Substitutions in a nanobody directed at a Vibrio fluvialis Rrf2 regulator

Target, an Rrf2 family transcriptional regulator: MDKRLCLAISILLEIASRGPDGKPATTQELANDLGASKTVTENILILLSRNGFIRARRAIGYQMATSPELITVHQVNKTVSSSNKKPFKSNVWAERIRSEEMTTTLYDLLTEMKYEEIVQ

Starting binder, a 118-residue nanobody: QVQLQESGGGLVQPGGSLRLSCAASGSLFDFDFVGWYRQVPGKERELVATISSDGDTFFADSARGRFTISRGNAKNTVYLQMNNLKPEDTAVYYCWSLEDDDDFDETWGQGTQVTVSS

Here is the predicted structure of the unmutated complex.
């Protein structure tokens, strides 16, 4: 699995979890929440914004531009994947993506995450 | 681990042009992004332009339409062409790269001064 996809999905989940009326997420907030550098986070946000998943609110932050139930993991992967990347180490995201890429939505992932938090 | 060295900075009049170069000690082939940041004294570094491994480019609003980013013929060089320079473009310009590895290793150059003054 490409680690760019893993980070991109994590960014989208963090922004989407704030809801449609939530405060826009700043690059610094996302970097802090995800344990990633600000520059890495910024460049992934640029890719996601250019492709319509999120939009920048100048001097405020990022919000979802497309509803989570309309975003598939396949669409995100096509946006951020590179043919030149070394294989990323296996993780639960890589296995799910290979088997369900065409149908799994960001909303499905959000719902699964919240269920896991409750059962814990 | 790649090392980056910038060159091409200097003093230029408003409206002028400069071409910055970034030479890497190894291949830039296996990175997610390469680009340029700049820093004005007393402020944080800010993005100017990036180019992804697939060739996609991005420019900050302040640079859009005036700057271009490109790769050299060899896989170890990136350029920033800056046209129609303004006094607000005065800064130290840093080359930056992100390797595609488990640690998200990033590398910064030492910086090159660009001064736009009448």
């Amino acid at each position: 699995m490409d680690k760019r996809l893993c980070l991109a999905i994590s960014i989208l989940l963090e922004i989407a979890s704030r809801g449609p009326d939530g405060k826009p997420a700043t690059t610094q907030e996302l970097a802090n929440d995800l344990g990633a550098s600000k520059t890495v986070t910024e460049n992934i946000l640029i890719l996601l914004s250019r492709n319509g998943f999120i939009r920048a609110r100048r001097a405020i932050g990022y919000q979802m531009a497309t509803s989570p139930e309309l975003i598939t993991v396949h669409q995100v992967n096509k946006t951020v994947s590179s043919s030149n990347k070394k294989p990323f180490k296996s993780n639960v995201w890589a296995e799910r993506i290979r088997s369900e890429e065409m149908t799994t939505t960001l909303y499905d992932l959000l719902t699964e995450m919240k269920y896991e938090e409750i059962v814990q | 681990q790649v090392q980056l060295q910038e060159s091409g900075g200097g003093l230029v009049q408003p409206g002028g042009s400069l071409r910055l170069s970034c030479a890497a000690s190894g291949s830039l082939f296996d990175f997610d992004f390469v680009g340029w940041y700049r820093q004005v004294p007393g402020k944080e570094r800010e993005l100017v332009a990036t180019i992804s491994s697939d060739g996609d480019t991005f420019f900050a609003d302040s640079a859009r339409g005036r700057f271009t980013i490109s790769r050299g013929n060899a896989k170890n060089t990136v350029y920033l062409q800056m046209n129609n320079l303004k006094p607000e473009d005065t800064a130290v310009y840093y080359c930056w790269s992100l390797e595609d590895d488990d640690d998200f290793d990033e590398t910064w150059g030492q910086g090159t001064q660009v001064t736009v003054s009448s």

The site took in the target's helical stretch from Lys38 to Arg50, its N-terminal Lys3, Arg4 and Leu7, and the region around Ser82. The binder met it with all three CDR loops and several framework residues. Numbering is sequential along each chain and follows no antibody scheme. Every structure and binding outcome described here was computed, and none was measured. Each candidate was built on and compared with the template, meaning the best design so far.

The first candidate carried Phe33Val in CDR1, where the phenylalanine lay against target Asn43 and Leu47. With Phe33Val, the binder was expected to bind about as tightly. Valine only grazed Asn43, and binder Thr50 lost its hydrogen bond to that residue, while binder Asp56 reached target Arg50. The contacts did not explain why the smaller side chain cost so little. The template was kept.

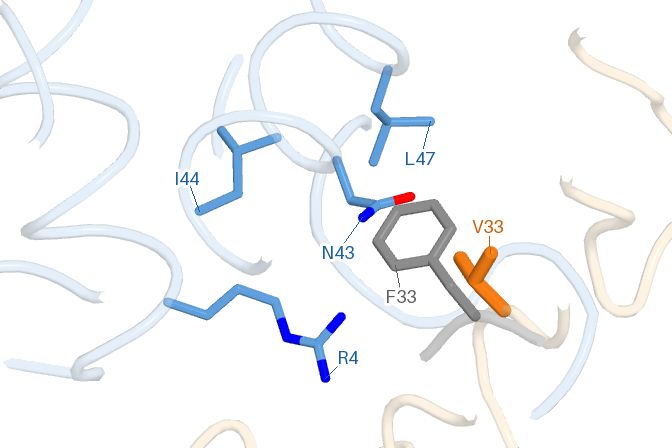
Phe33Val near target Asn43 and Leu47, with the old side chain in gray, the new one in orange and target residues in blue. In every panel, a dashed line is a polar contact in that particular model; some don't hold up in repeat predictions, and the text doesn't count them.

Trp96Arg replaced a CDR3 tryptophan that rested on target Thr39 and Asn43. After this substitution, the binder showed a large predicted loss in affinity and was set aside. No reliable pose emerged. A flexible, charged side chain was probably a poor substitute for a broad ring covering an uncharged part of the helix.

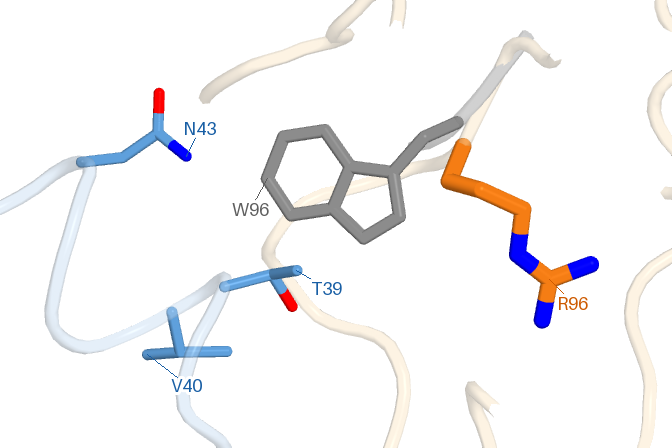
Trp96Arg laid onto the template's pose, with target Thr39, Val40 and Asn43.

Phe58Arg altered a CDR2 residue that touched target Ile46 and Arg50. In the computational screen, it was predicted to weaken binding greatly, and it was dropped. The binder could not be placed with confidence. The substitution may have both removed nonpolar cover from Ile46 and set a positive charge beside Arg50.

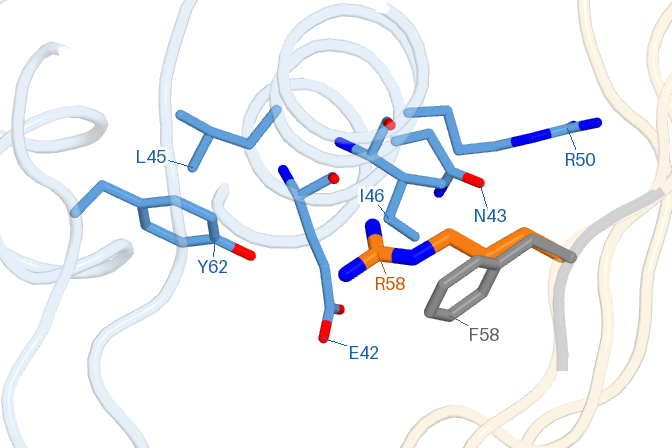
Phe58Arg laid onto the template's pose, with target Asn43, Ile46 and Arg50.

Asp32Phe changed a CDR1 aspartate that formed salt bridges with target Arg4 and Lys85. The variant was predicted to associate more readily than the template. The ring stayed against Arg4 and also reached target Leu47 and Val80. Burying this nonpolar patch apparently outweighed the lost salt bridges, which often contribute little when exposed to water. This candidate became the template.

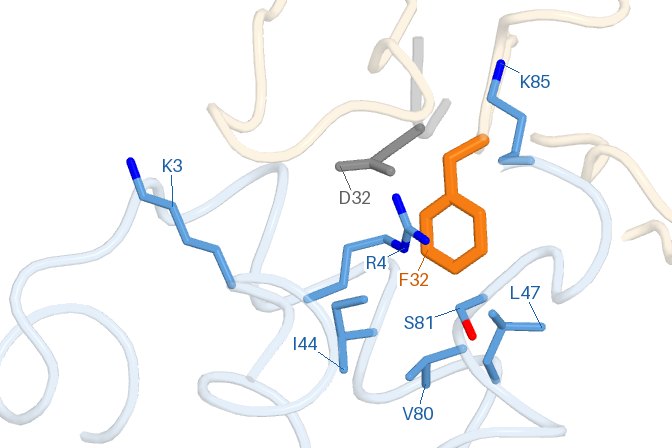
Asp32Phe among target Arg4, Leu47, Val80 and Lys85.

Phe32Leu + Asp102Glu changed that new ring along with a CDR3 aspartate lying near the like charge of target Asp2. As a result of the pair, predicted affinity fell sharply, and neither was kept. There was no dependable pose to inspect. Leucine may have covered the Leu47 and Val80 patch less well, but the two effects could not be separated.

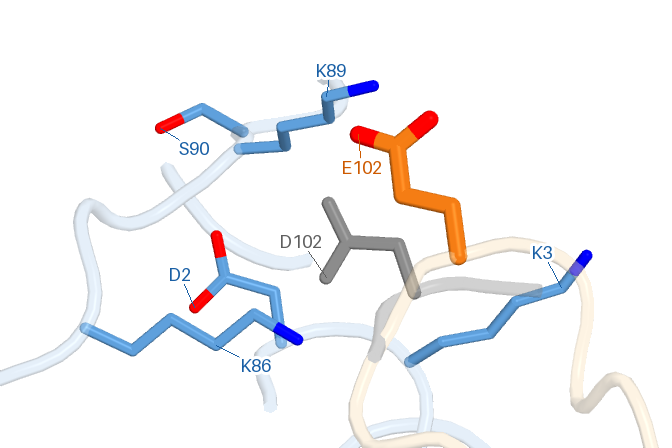
Asp102Glu with target Asp2 and Lys3.

Phe33Leu + Trp96Asn replaced the binder's rings on either side of target Asn43, the first also touching Leu47 and the second Thr39. This variant was expected to bind far more weakly than the template and was discarded. Its pose was uncertain. The earlier results with valine at 33 and arginine at 96 made the loss of tryptophan the likelier cause, though this was not isolated.

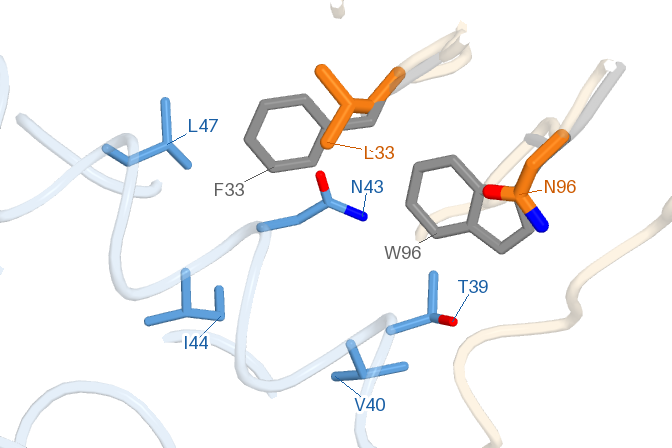
Phe33Leu + Trp96Asn with target Thr39, Asn43 and Leu47.

Phe32Leu + Phe58Ile exchanged the ring on target Arg4, Leu47 and Val80 and the ring on target Ile46. With both substitutions, the binder was expected to bind less tightly, so the template stood. Ile58 still touched Ile46, but Leu32 retained only Arg4. Its withdrawal from the nonpolar patch was a plausible cause, although position 58 may have contributed.

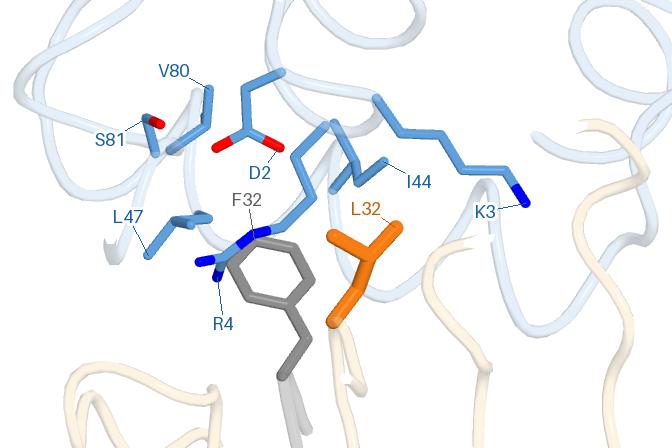
Phe32Leu with target Arg4, Leu47 and Val80.

Ser52Val + Ser53Ile replaced neighboring CDR2 serines, neither of which had a steady contact with the target. After the change, the binder showed a large predicted gain in affinity. Ile53 rested on target Ser82, while Val52 still made no lasting contact. Elsewhere, binder Asp56 formed a salt bridge with target Arg50, binder Phe58 regained Arg50, and binder Phe33 reached target Ile44. The branched side chains may have settled the loop against the target, but neither could be credited alone. Both entered the template.

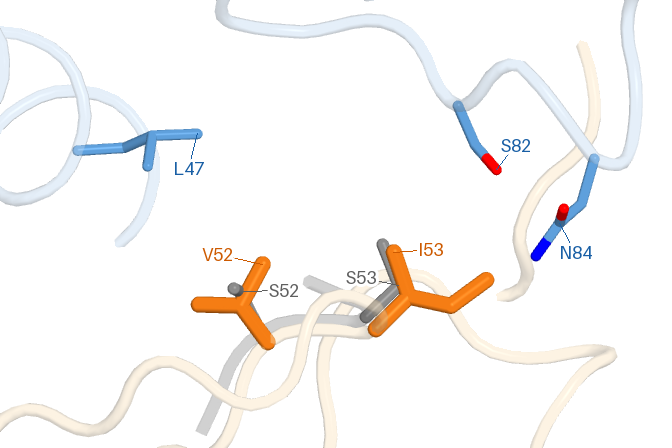
Ser52Val + Ser53Ile with target Leu47, Ser82 and Asn84.

Phe104Leu altered a CDR3 residue lying against target Lys3, Arg4, Leu7 and Val40. The calculations predicted that it would strengthen binding. Leucine kept only Lys3 and Arg4, but binder Asp102 gained a backbone-to-backbone hydrogen bond with Lys3, and binder Phe58 reached target Leu47. The smaller side chain perhaps let the loop sit closer to the target's N-terminus. Leu104 was carried forward.

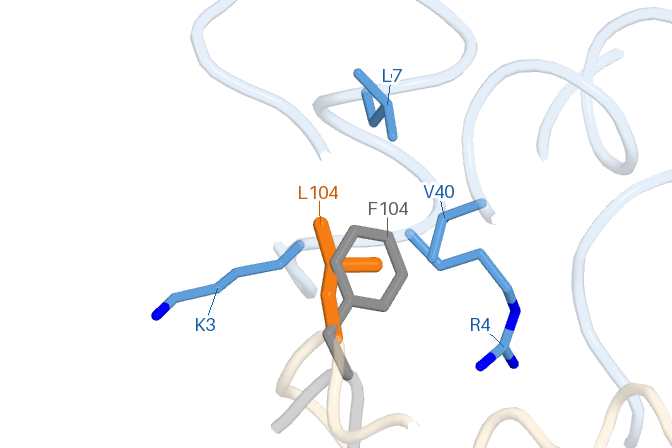
Phe104Leu with target Lys3, Arg4, Leu7 and Val40.

Phe58Tyr added a hydroxyl to the ring that now touched target Ile46, Leu47 and Arg50. The variant was predicted to associate about as readily as the template, which was retained. Tyrosine stayed on Ile46 and Arg50 and gave up Leu47, while hydrogen bonding to Asn43, including its backbone. The polar gain may have just offset the lost packing and the cost of stripping water from the hydroxyl.

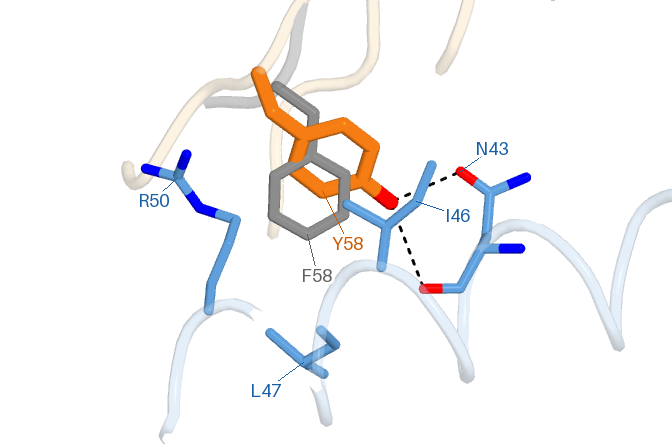
Phe58Tyr with target Asn43, Ile46, Leu47 and Arg50.

Phe58Asn + Leu104Phe replaced the same ring and reversed the substitution beside target Lys3 and Arg4. As a result, predicted affinity decreased, and the pair was not adopted. Asn58 touched Ile46 and hydrogen bonded to Arg50 but lost Leu47, and binder Asp56 lost its salt bridge. Phe104 recovered target Leu7 and Val40, while the backbone bond from binder Asp102 to Lys3 disappeared. That fitted the earlier preference for leucine, so the loss could not be assigned to asparagine alone.

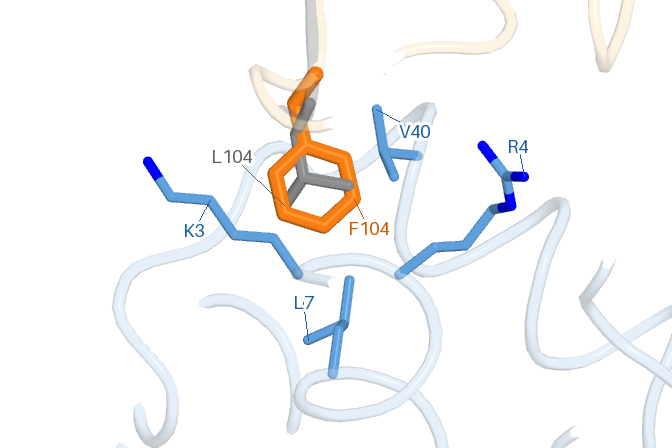
Leu104Phe with target Lys3, Arg4, Leu7 and Val40.

Asp102Glu, on its own, lengthened the residue that lay against target Asp2 and bonded to the backbone of Lys3. The variant was expected to bind about as tightly as the template and did not replace it. Glutamate kept the backbone bond and no longer sat near Asp2, suggesting that the like charges had mattered little. The result also cast suspicion on Phe32Leu in their earlier pairing, although the template had since changed.

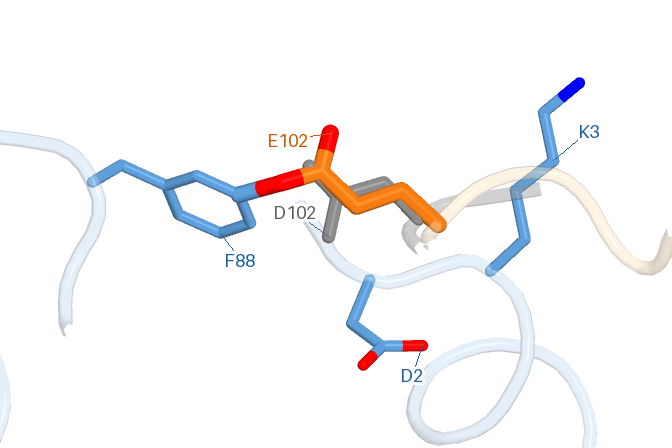
Asp102Glu with target Asp2, Lys3 and Phe88.

Phe33Trp + Leu104Val enlarged the ring on target Asn43, Ile44 and Leu47 and shortened the side chain on target Lys3 and Arg4. With this pair, the binder was expected to bind less tightly, and both were left behind. Trp33 added Arg4, Val104 added Val40, and binder Asp102 and Asp103 formed new polar bonds with Arg4. However, the binder lost the contacts of Thr50 with target Asn43, Ile53 with Ser82, and Phe58 with Leu47. Gains around Arg4 seemed to come at the expense of CDR2, through either substitution or both.

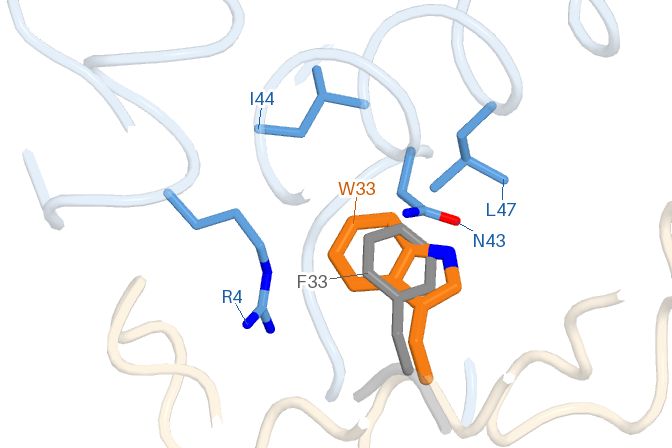
Phe33Trp with target Arg4, Asn43, Ile44 and Leu47.

Phe33Arg put a charge in place of the ring on target Asn43, Ile44 and Leu47. After it, the binder showed a large predicted loss in affinity, leaving the template unchanged. Arginine touched only Asn43, and binder Thr50 and Ile53 again lost their contacts. Since valine had been tolerated in the starting design, the likelier problem was a long, charged side chain beside nonpolar residues and near target Arg4, more than the missing ring.

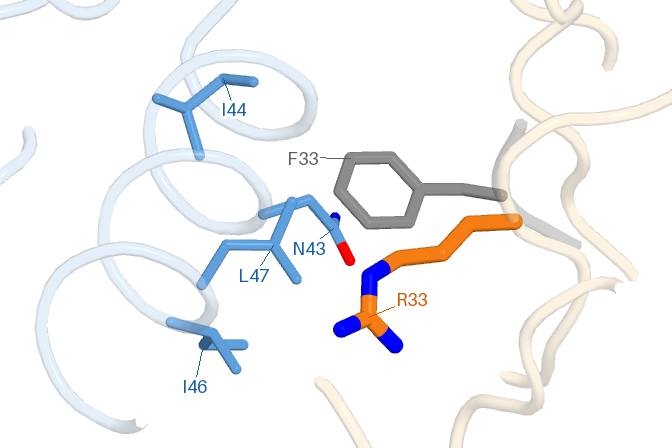
Phe33Arg with target Asn43, Ile44, Ile46 and Leu47.

Phe29Tyr modified a CDR1 residue with no steady target contact. It was predicted to leave binding essentially unchanged and was not taken up. Tyrosine also stayed clear of the target, so its hydroxyl presumably had nothing to gain or disturb there.

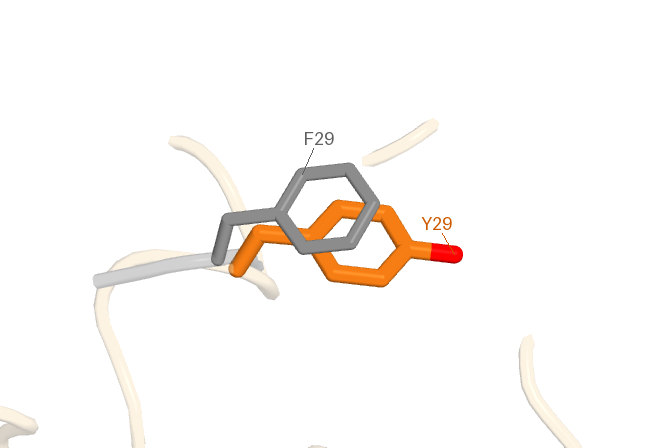
Phe29Tyr, with no target residue close enough to be drawn.

Phe33Pro + Phe58Ile replaced two rings that shared target Leu47, the first also touching Asn43 and Ile44 and the second Ile46 and Arg50. The variant was predicted to associate far less readily and was set aside. The pose shifted. Pro33 only brushed Asn43, Ile58 lost Leu47, and binder Phe32 came away from target Arg4, Leu47 and Val80. Proline may have distorted CDR1 and displaced its neighbor, though its effect was not isolated.

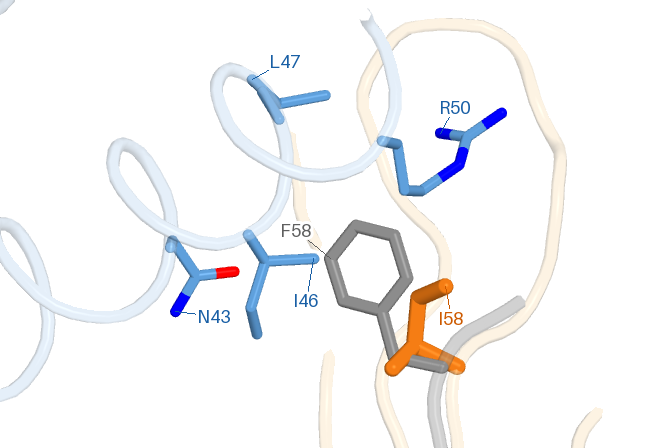
Phe58Ile with target Asn43, Ile46, Leu47 and Arg50.

Asp100Gly removed a CDR3 side chain that formed a salt bridge with target Arg4 and a hydrogen bond with Ser82. Predicted affinity held roughly steady, and the template stayed. Glycine hydrogen bonded to Arg4 through its backbone, which may have compensated for side-chain bonds of modest value.

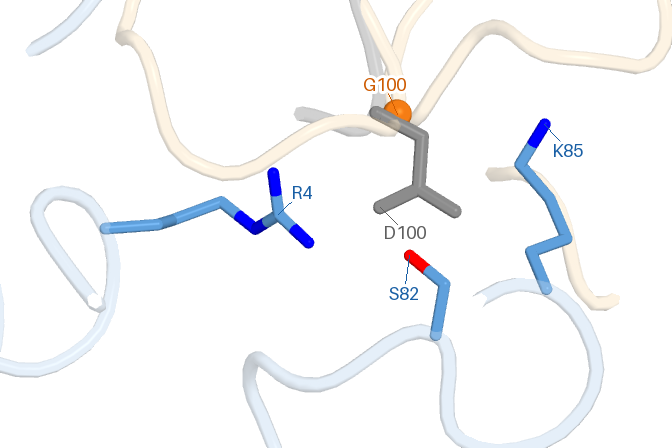
Asp100Gly with target Arg4, Ser82 and Lys85.

The best design overall carried Asp32Phe + Ser52Val + Ser53Ile + Phe104Leu. It was predicted to bind far more tightly than the starting nanobody, with a confidently modelled interface.

Its sequence: QVQLQESGGGLVQPGGSLRLSCAASGSLFDFFFVGWYRQVPGKERELVATIVIDGDTFFADSARGRFTISRGNAKNTVYLQMNNLKPEDTAVYYCWSLEDDDDLDETWGQGTQVTVSS

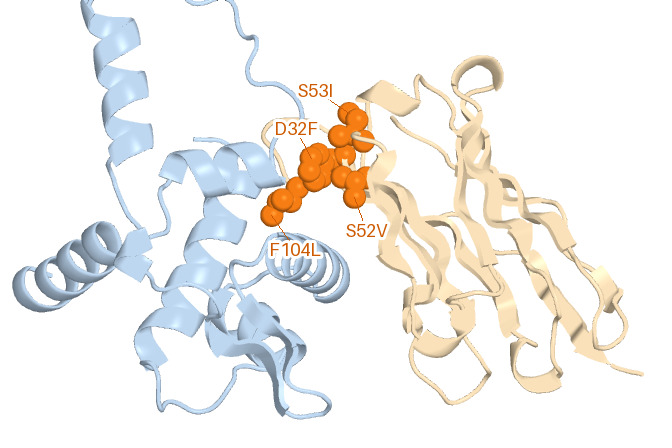
The whole final complex, with the target in pale blue, the binder in pale orange and side chains that differ from the start as orange spheres.

Taken together, the predictions favored nonpolar cover over the target's helical face and the patch around Leu47 and Val80. On the binder, that meant phenylalanine at 32, tryptophan at 96 over target Thr39, Val40 and Asn43, and phenylalanine or tyrosine at 58 against target Ile46 and Arg50. Position 33 accepted phenylalanine or, in the starting design, valine. Valine at 52 and isoleucine at 53 were favored as a pair, and leucine was preferred to phenylalanine at 104, beside target Lys3 and Arg4. Binder Tyr37, Glu44, Thr50, Asp56 and Glu106 supplied polar contacts but were never varied, while positions 29, 100 and 102 tolerated the substitutions tried.

The predictions argued against arginine at binder positions 33, 58 and 96. Leucine at 32, proline or tryptophan at 33, isoleucine or asparagine at 58, asparagine at 96 and valine at 104 appeared only in unfavorable pairs and remained suspect. Although the site was rich in lysine and arginine, the models favored well-fitted nonpolar side chains over the salt bridge at 32 and found the one at 100 dispensable.